# Designing a minibinder for an MPN domain-containing protein

The target is an MPN domain-containing protein from Sphingomonadaceae.

Target sequence: MIVAARDLAAVALRETLLGEPISLTGSAFRQYLASRLQGRREECVMVVFLTGEGLFIAEDIHVGTRQSTCELPLRRTVRRAFDLDARRLVLVHNHPSGDPTPSVEDVRSTRKFRQVMSALEFALDDHFIVARSGIFSMSDNGLI

Starting binder sequence: MTEKEKKIEELYKEAQEKEKKLYKEAKKAIRELRKGEGLISKEELFALLDKLFDAIDEVIELKRELKKALQ

The predicted pose of the binder on its target:
Amino acid sequence: MIVAARDLAAVALRETLLGEPISLTGSAFRQYLASRLQGRREECVMVVFLTGEGLFIAEDIHVGTRQSTCELPLRRTVRRAFDLDARRLVLVHNHPSGDPTPSVEDVRSTRKFRQVMSALEFALDDHFIVARSGIFSMSDNGLI
Amino acid sequence: MTEKEKKIEELYKEAQEKEKKLYKEAKKAIRELRKGEGLISKEELFALLDKLFDAIDEVIELKRELKKALQ
């Protein structure tokens, strides 16, 4: 089963990420993001929670609506971050269209999210967009 | 500037000051919680954060209303 093989691959990739600080530019982390989001038909937002040292703690996946990314799960994420004792966050979402280029609204909502997180003494390390044609890093492209 | 526009602007500024005050209180509460001395509970912090997020939403709505009034 293609879905079962992807799920097994995602579990295996996740295991390789444990115990060492996450390399946001590393192929292992980006392969993991692809394994979680590339095959999804609906738009989803995933939040990755890290320690201050960059160790993986957990991820939450939220299935989005047709509305814009201004519905990023801010309240839930802050509560979750405190429950997990996380200090650093990574946002990830997918574009079912296949184009990983962020929209103007994607960038604007991410900057607002980062502003709030920074004010509450969390760090938003990056926002990745996953699509069939590739993965876009907002930080690598100077957008955040 | 019309009386309506001045009223909306005043409400917007008041909402911004409330938001700013709640950010300061939230930062203080976060620092106290992280010290681990038991001075503030996680439940108390979350109640304060709910007030902050409500204030953030109010500022956004009033900014939108002010833009409409100034068109």

All structures and outcomes here are computed predictions, with no assay behind them.

## Trial 1: K27I and L45K

The K27I/L45K variant is predicted to lose much of its affinity relative to the starting design, the first parent. On binder helix 1, K27 only grazes target A119, whereas I27 packs against target A119 and L120. On helix 2, L45 rests on target F82, but K45 finds no steady partner. Giving up nonpolar cover of that aromatic ring probably costs more than the isoleucine adds.

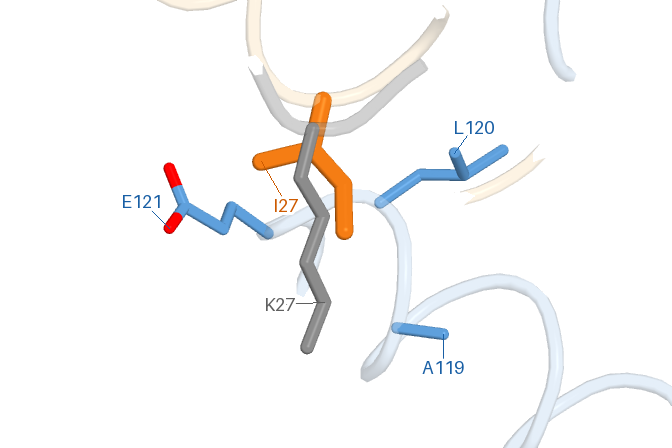
K27I beside target A119, L120 and E121, with the old side chain gray, the new one orange and target residues blue. Dashes in these pictures mark polar contacts in a single prediction; only those that persist from model to model count as bonds in the text.

## Trial 2: D50E and D54E

Together, D50E and D54E appear in the model to disfavor binding strongly. The parent's helix 2 forms salt bridges from D50 to target R79 and from D54 to target R75. E50 switches to R75, while E54 hardly reaches it. Both replacements keep their charge but add a methylene group, suggesting that carboxylate placement matters here.

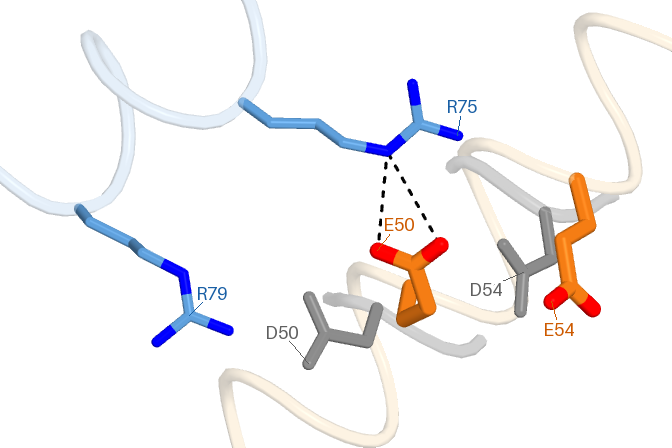
D50E and D54E with target R75 and R79.

## Trial 3: R31G and I56L

Bearing R31G and I56L, the binder is predicted to bind less strongly. Glycine removes the salt bridge from binder R31 to target E121 and may also destabilize helix 1. On helix 2, I56 brushes target K112 and V116, while L56 brushes only V116. Either replacement could contribute to the loss.

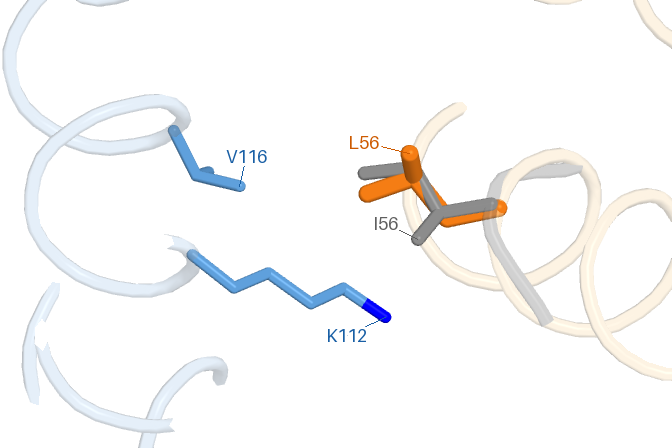
I56L with target K112 and V116.

## Trial 4: I30E and F53Q

For predicted binding, I30E with F53Q is very harmful. In the parent, I30 packs against target F82 and L120, and F53 against target L74, R75 and V78. The variant cannot be placed on the target with confidence, so its contacts are unknown. Polar groups at two largely hydrophobic sites would plausibly be costly to bury.

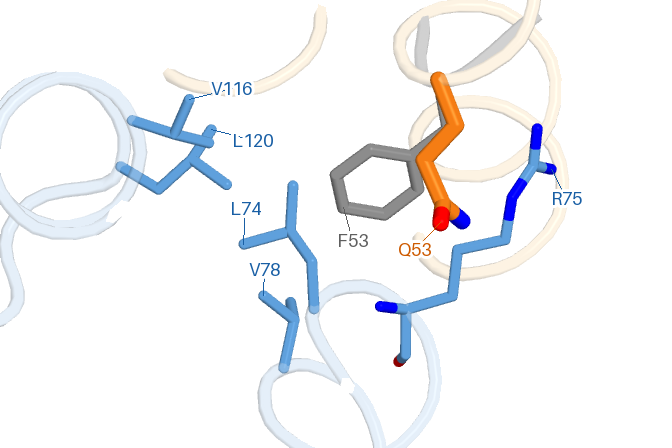
F53Q, with the variant laid onto the parent's pose, beside target L74, R75, V78, V116 and L120.

## Trial 5: D50E and E58V

The computed effect of D50E with E58V is unfavorable. Binder E50 now bridges both target R75 and R79, where D50 bridged only R79. Position 58 on helix 2 makes no lasting target contact as either residue. The contacts do not explain the decline, although valine is a poorer helix former than glutamate.

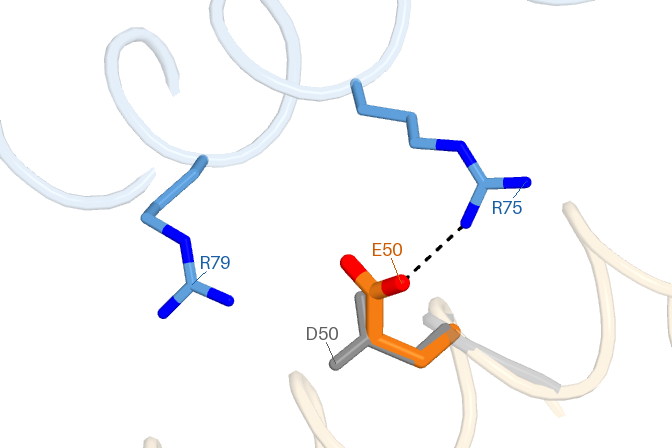
D50E with target R75 and R79.

## Trial 6: Y12L and I30T

Y12L and I30T leave the design a stronger binder in the prediction, and it becomes the parent. Position 12 on helix 1 stays clear of the target. T30, branched like isoleucine but smaller, retains the packing on target F82 and L120.

Elsewhere, binder E19 gains a salt bridge to target K112, binder Y23 gains packing on target Q115 and V116, and binder R31 loses its bridge to target E121. Helix 1 may be settling into a better fit, though neither replacement can be credited alone.

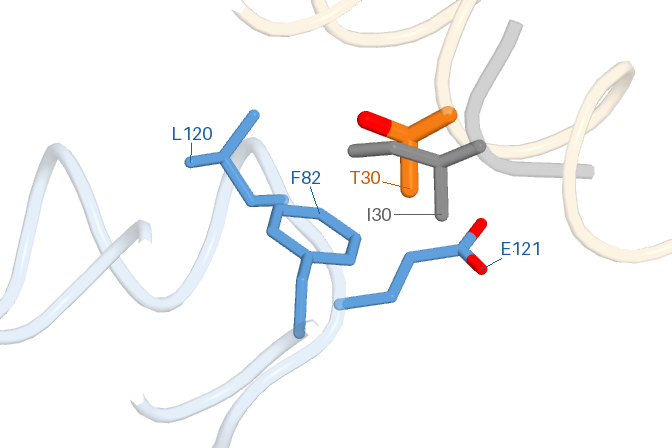
I30T with target F82, L120 and E121.

## Trial 7: K27E and D50E

The K27E/D50E variant gains predicted affinity, and both replacements are carried forward. Binder E27 packs against target A119, which the lysine only skimmed, and E50 trades target R79 for R75. Binder T30 shifts its packing from target F82 to E121, and binder R34 loses a hydrogen bond to the E121 backbone. Since D50E also appears in two losing variants, its value seems to depend on context, or K27E may supply the gain.

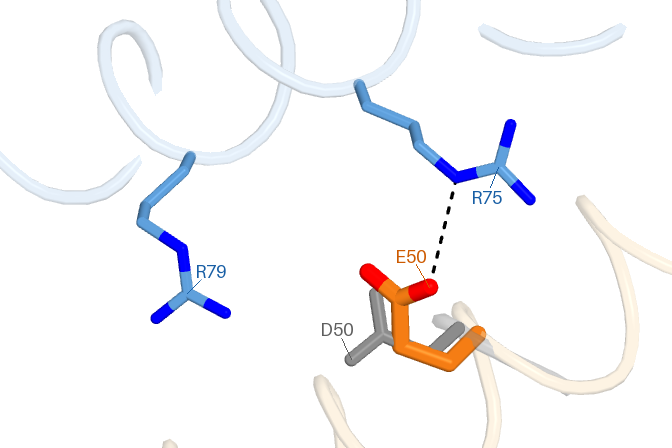
D50E with target R75 and R79.

## Trial 8: E19D and E50Q

As a pair, E19D and E50Q appear to disfavor modelled binding strongly. The shorter binder D19 scarcely reaches target K112, and neutral Q50 scarcely reaches target R75, so two salt bridges disappear. Binder T30 regains target F82, R34 regains its hydrogen bond to target E121, and the F53 backbone accepts one from target R75, but these evidently do not compensate.

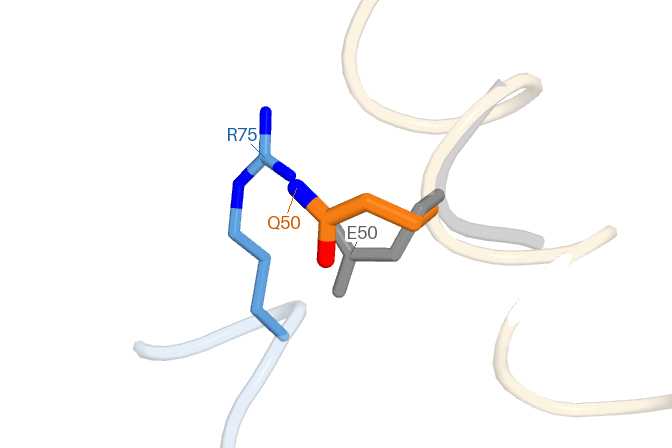
E50Q with target R75.

## Trial 9: R34N and L45H

With R34N and L45H, the binder is expected to hold the target less tightly. Although close to the like-charged target R87, binder R34 packs and forms a salt bridge with target E121 and hydrogen-bonds to the target L120 backbone. N34 keeps only a hydrogen bond to E121. The more polar H45 still rests on target F82, but binder K42 loses its bridge to target D83. Weaker charge pairing is a likely cause.

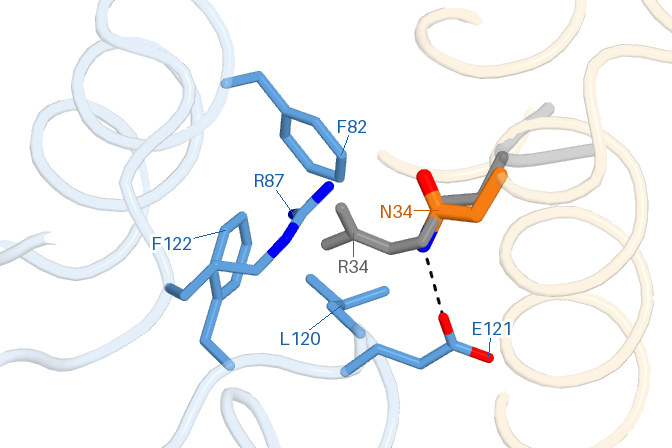
R34N with target F82, R87, L120, E121 and F122.

## Trial 10: F46W and D54Y

Combining F46W with D54Y is harmful to predicted binding. Binder F46 lies against target R79 and F82; the larger W46 lies against V78 and R79 instead. Y54 gives up the salt bridge to target R75 and finds no substitute. Binder L33 also loses target F82, and K42 loses target D83, so the added bulk may disturb the neighboring fit.

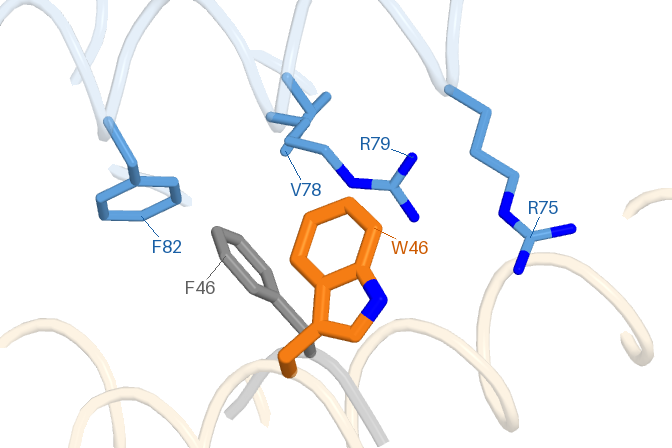
F46W with target R75, V78, R79 and F82.

## Trial 11: E19D and L33R

The computed effect of E19D with L33R is highly unfavorable. This time binder D19 keeps the bridge to target K112, but R33 on helix 1 abandons the leucine's packing on target F82. Binder T30 moves from target E121 to F82, while R31 and R34 recover their earlier bonds to E121. Lost hydrophobic cover is a plausible cause, although E19D now figures in two large losses and may share the blame.

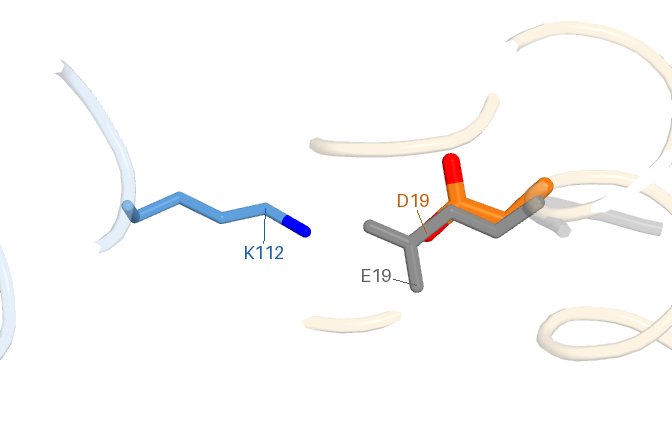
E19D with target K112.

## Trial 12: E27Q and E50Q

E27Q and E50Q make for a weaker predicted binder. Binder Q27 packs on target A119 as glutamate does, but Q50 cannot form the salt bridge to target R75. Binder T30, R31 and R34 rearrange as in trial 11. Removing two negative charges may reduce attraction to the target's basic residues, though the two contributions cannot be separated.

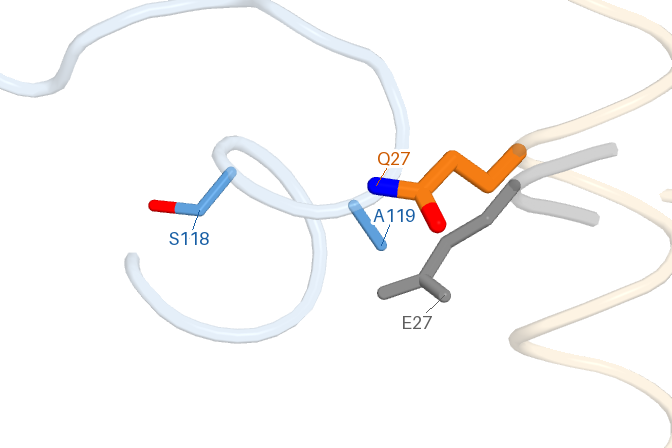
E27Q with target S118 and A119.

## Trial 13: L49I and D57N

The L49I/D57N variant suffers a large loss of predicted affinity. On helix 2, I49 preserves the leucine's contact with target L120 and adds V78. N57, similar in size to aspartate but uncharged, loses the salt bridge to target R75. That bridge is the more visible loss, although isoleucine's branching could also strain the helix.

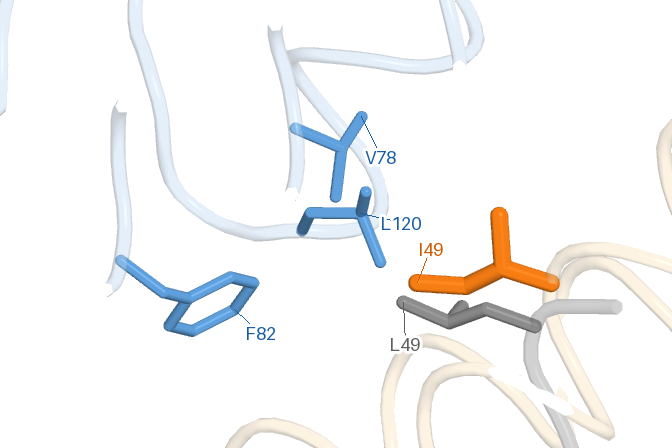
L49I with target V78, F82 and L120.

## Trial 14: K42H and R64D

Taken together, K42H and R64D appear very unfavorable to modelled binding. Binder K42 pairs with target D83, whereas the shorter, mostly neutral histidine merely grazes target F82. Position 64 has no stable target contact before or after. The lost bridge may matter, but so may a charge reversal that puts a poor helix former into helix 2.

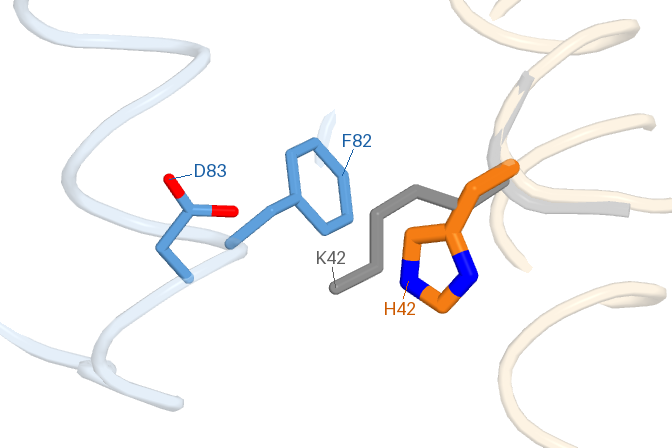
K42H with target F82 and D83.

## Trial 15: A26S and K42M

Bearing A26S and K42M, the binder is predicted to bind with about the same strength, and the parent stays. On helix 1, position 26 remains in marginal contact with target A119 and L120. Binder M42 exchanges the bridge to target D83 for packing on F82, and binder F46 adds target V78. The bridge therefore seems dispensable when nonpolar contact takes its place.

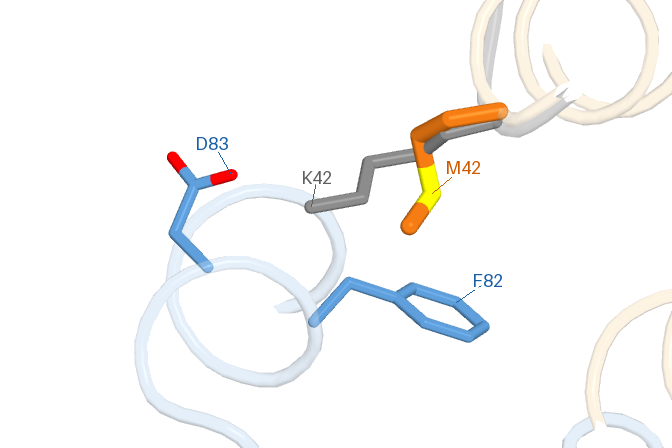
K42M with target F82 and D83.

## Trial 16: K42R and E50Q

For predicted binding, K42R with E50Q is about neutral, and neither is kept. Binder R42 retains the bridge to target D83 and also packs on F82. Q50 again gives up the bridge to target R75, while binder E43 gains one to target R79. These gains may offset a cost of E50Q, whose two earlier variants both fall behind.

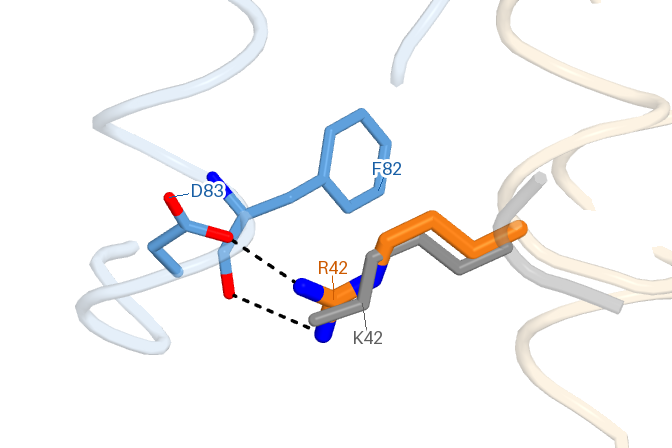
K42R with target F82 and D83.

## Trial 17: L11E and Y23M

The computed effect of L11E with Y23M is favorable, and this variant becomes the parent. Position 11 on helix 1 has no steady target contact as either residue. Binder M23 keeps the tyrosine's packing on target Q115, V116 and A119 but lacks its hydrogen bond to Q115. The contacts alone do not account for the gain; flexible methionine may fit this patch better, or E11 may act indirectly.

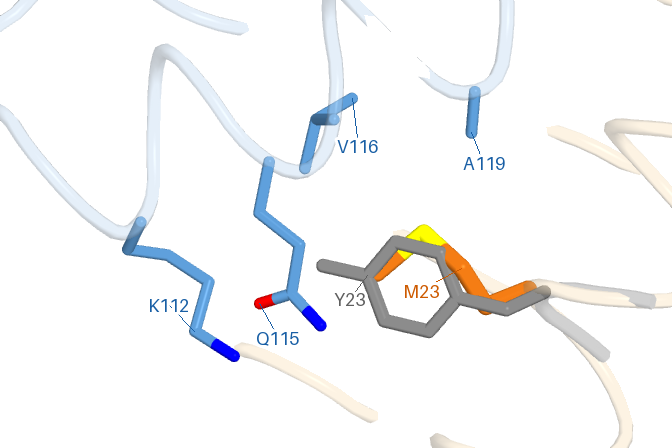
Y23M with target K112, Q115, V116 and A119.

## Trial 18: L49F and I56V

L49F and I56V leave the design a weaker binder in the prediction. Binder L49 packs on target L120, and F49 extends this to V78 and F82. The smaller V56 keeps the isoleucine's contact with target K112. Touching more residues does not guarantee a better fit: the new ring may be crowded beside binder F53, or valine may pack less well.

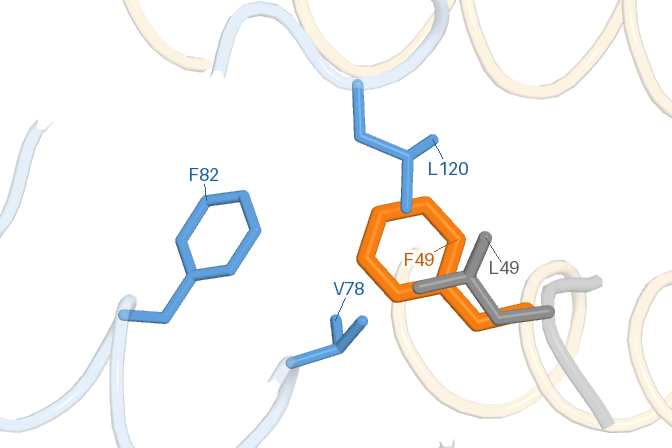
L49F with target V78, F82 and L120.

## Trial 19: L49F and F53A

The L49F/F53A variant roughly keeps its predicted affinity and does not displace the parent. Binder A53 touches only target R75, giving up L74 and V78. F49 now covers all three, along with target V116 and L120. The ring at 49 apparently fills the space vacated one helical turn away, which fits the idea of crowding in trial 18.

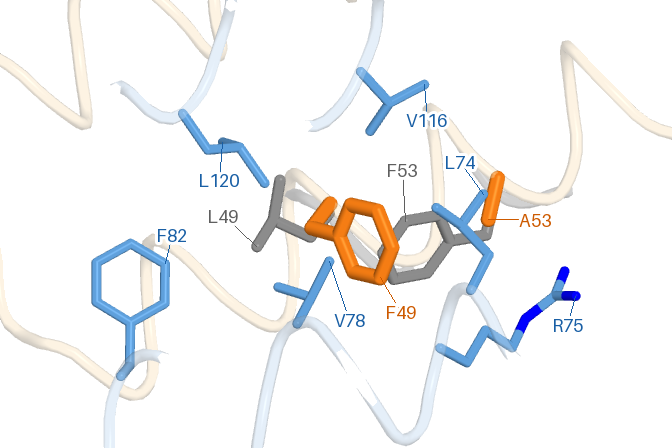
L49F and F53A with target L74, R75, V78, F82, V116 and L120.

## The best design

The best design comes from trial 17 and carries L11E, Y12L, Y23M, K27E, I30T and D50E. It is predicted to bind far better than the starting design, with a confidently modelled interface.

Final binder sequence: MTEKEKKIEEELKEAQEKEKKLMKEAEKATRELRKGEGLISKEELFALLEKLFDAIDEVIELKRELKKALQ

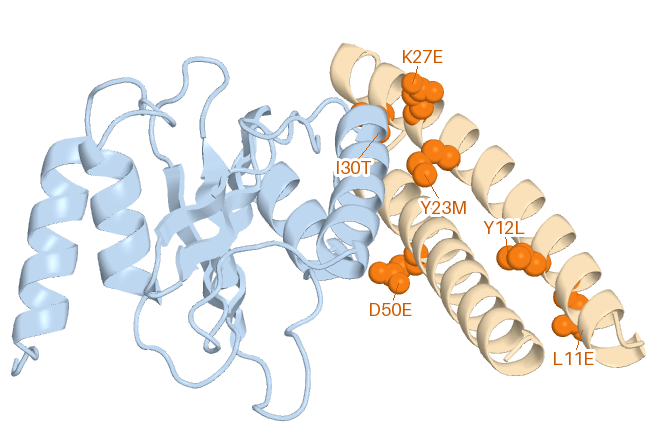
The whole final complex, with the target pale blue, the binder pale orange and side chains that differ from the start as orange spheres.

## What the target wants from a binder

Every trial changes two residues, so preferences at single positions are inferences.

The predictions favor a hydrophobic center over target L74, V78, F82 and L120. Binder L45, F46, L49 and F53 supply it, with L33 also reaching F82 in some models. One aromatic ring at either 49 or 53 appears sufficient. Along helix 1, they favor M23 against target Q115, V116 and A119, E27 against A119, and compact T30 against L120 and E121.

Around that center, the predictions favor complementary charges of suitable length. Binder E50, D54 and D57 converge on target R75, while binder E19 pairs with target K112, against which binder I56 also packs. Binder R34 pairs with target E121. Position 42 suits lysine or arginine directed at target D83, or methionine resting on F82.

The predictions argue against charges at binder 33 or 45, and against E30 combined with Q53. They also discourage shortening E19 or R34, lengthening D54, neutralizing the acids facing target R75 without compensation, and adding aromatic bulk without making room for it.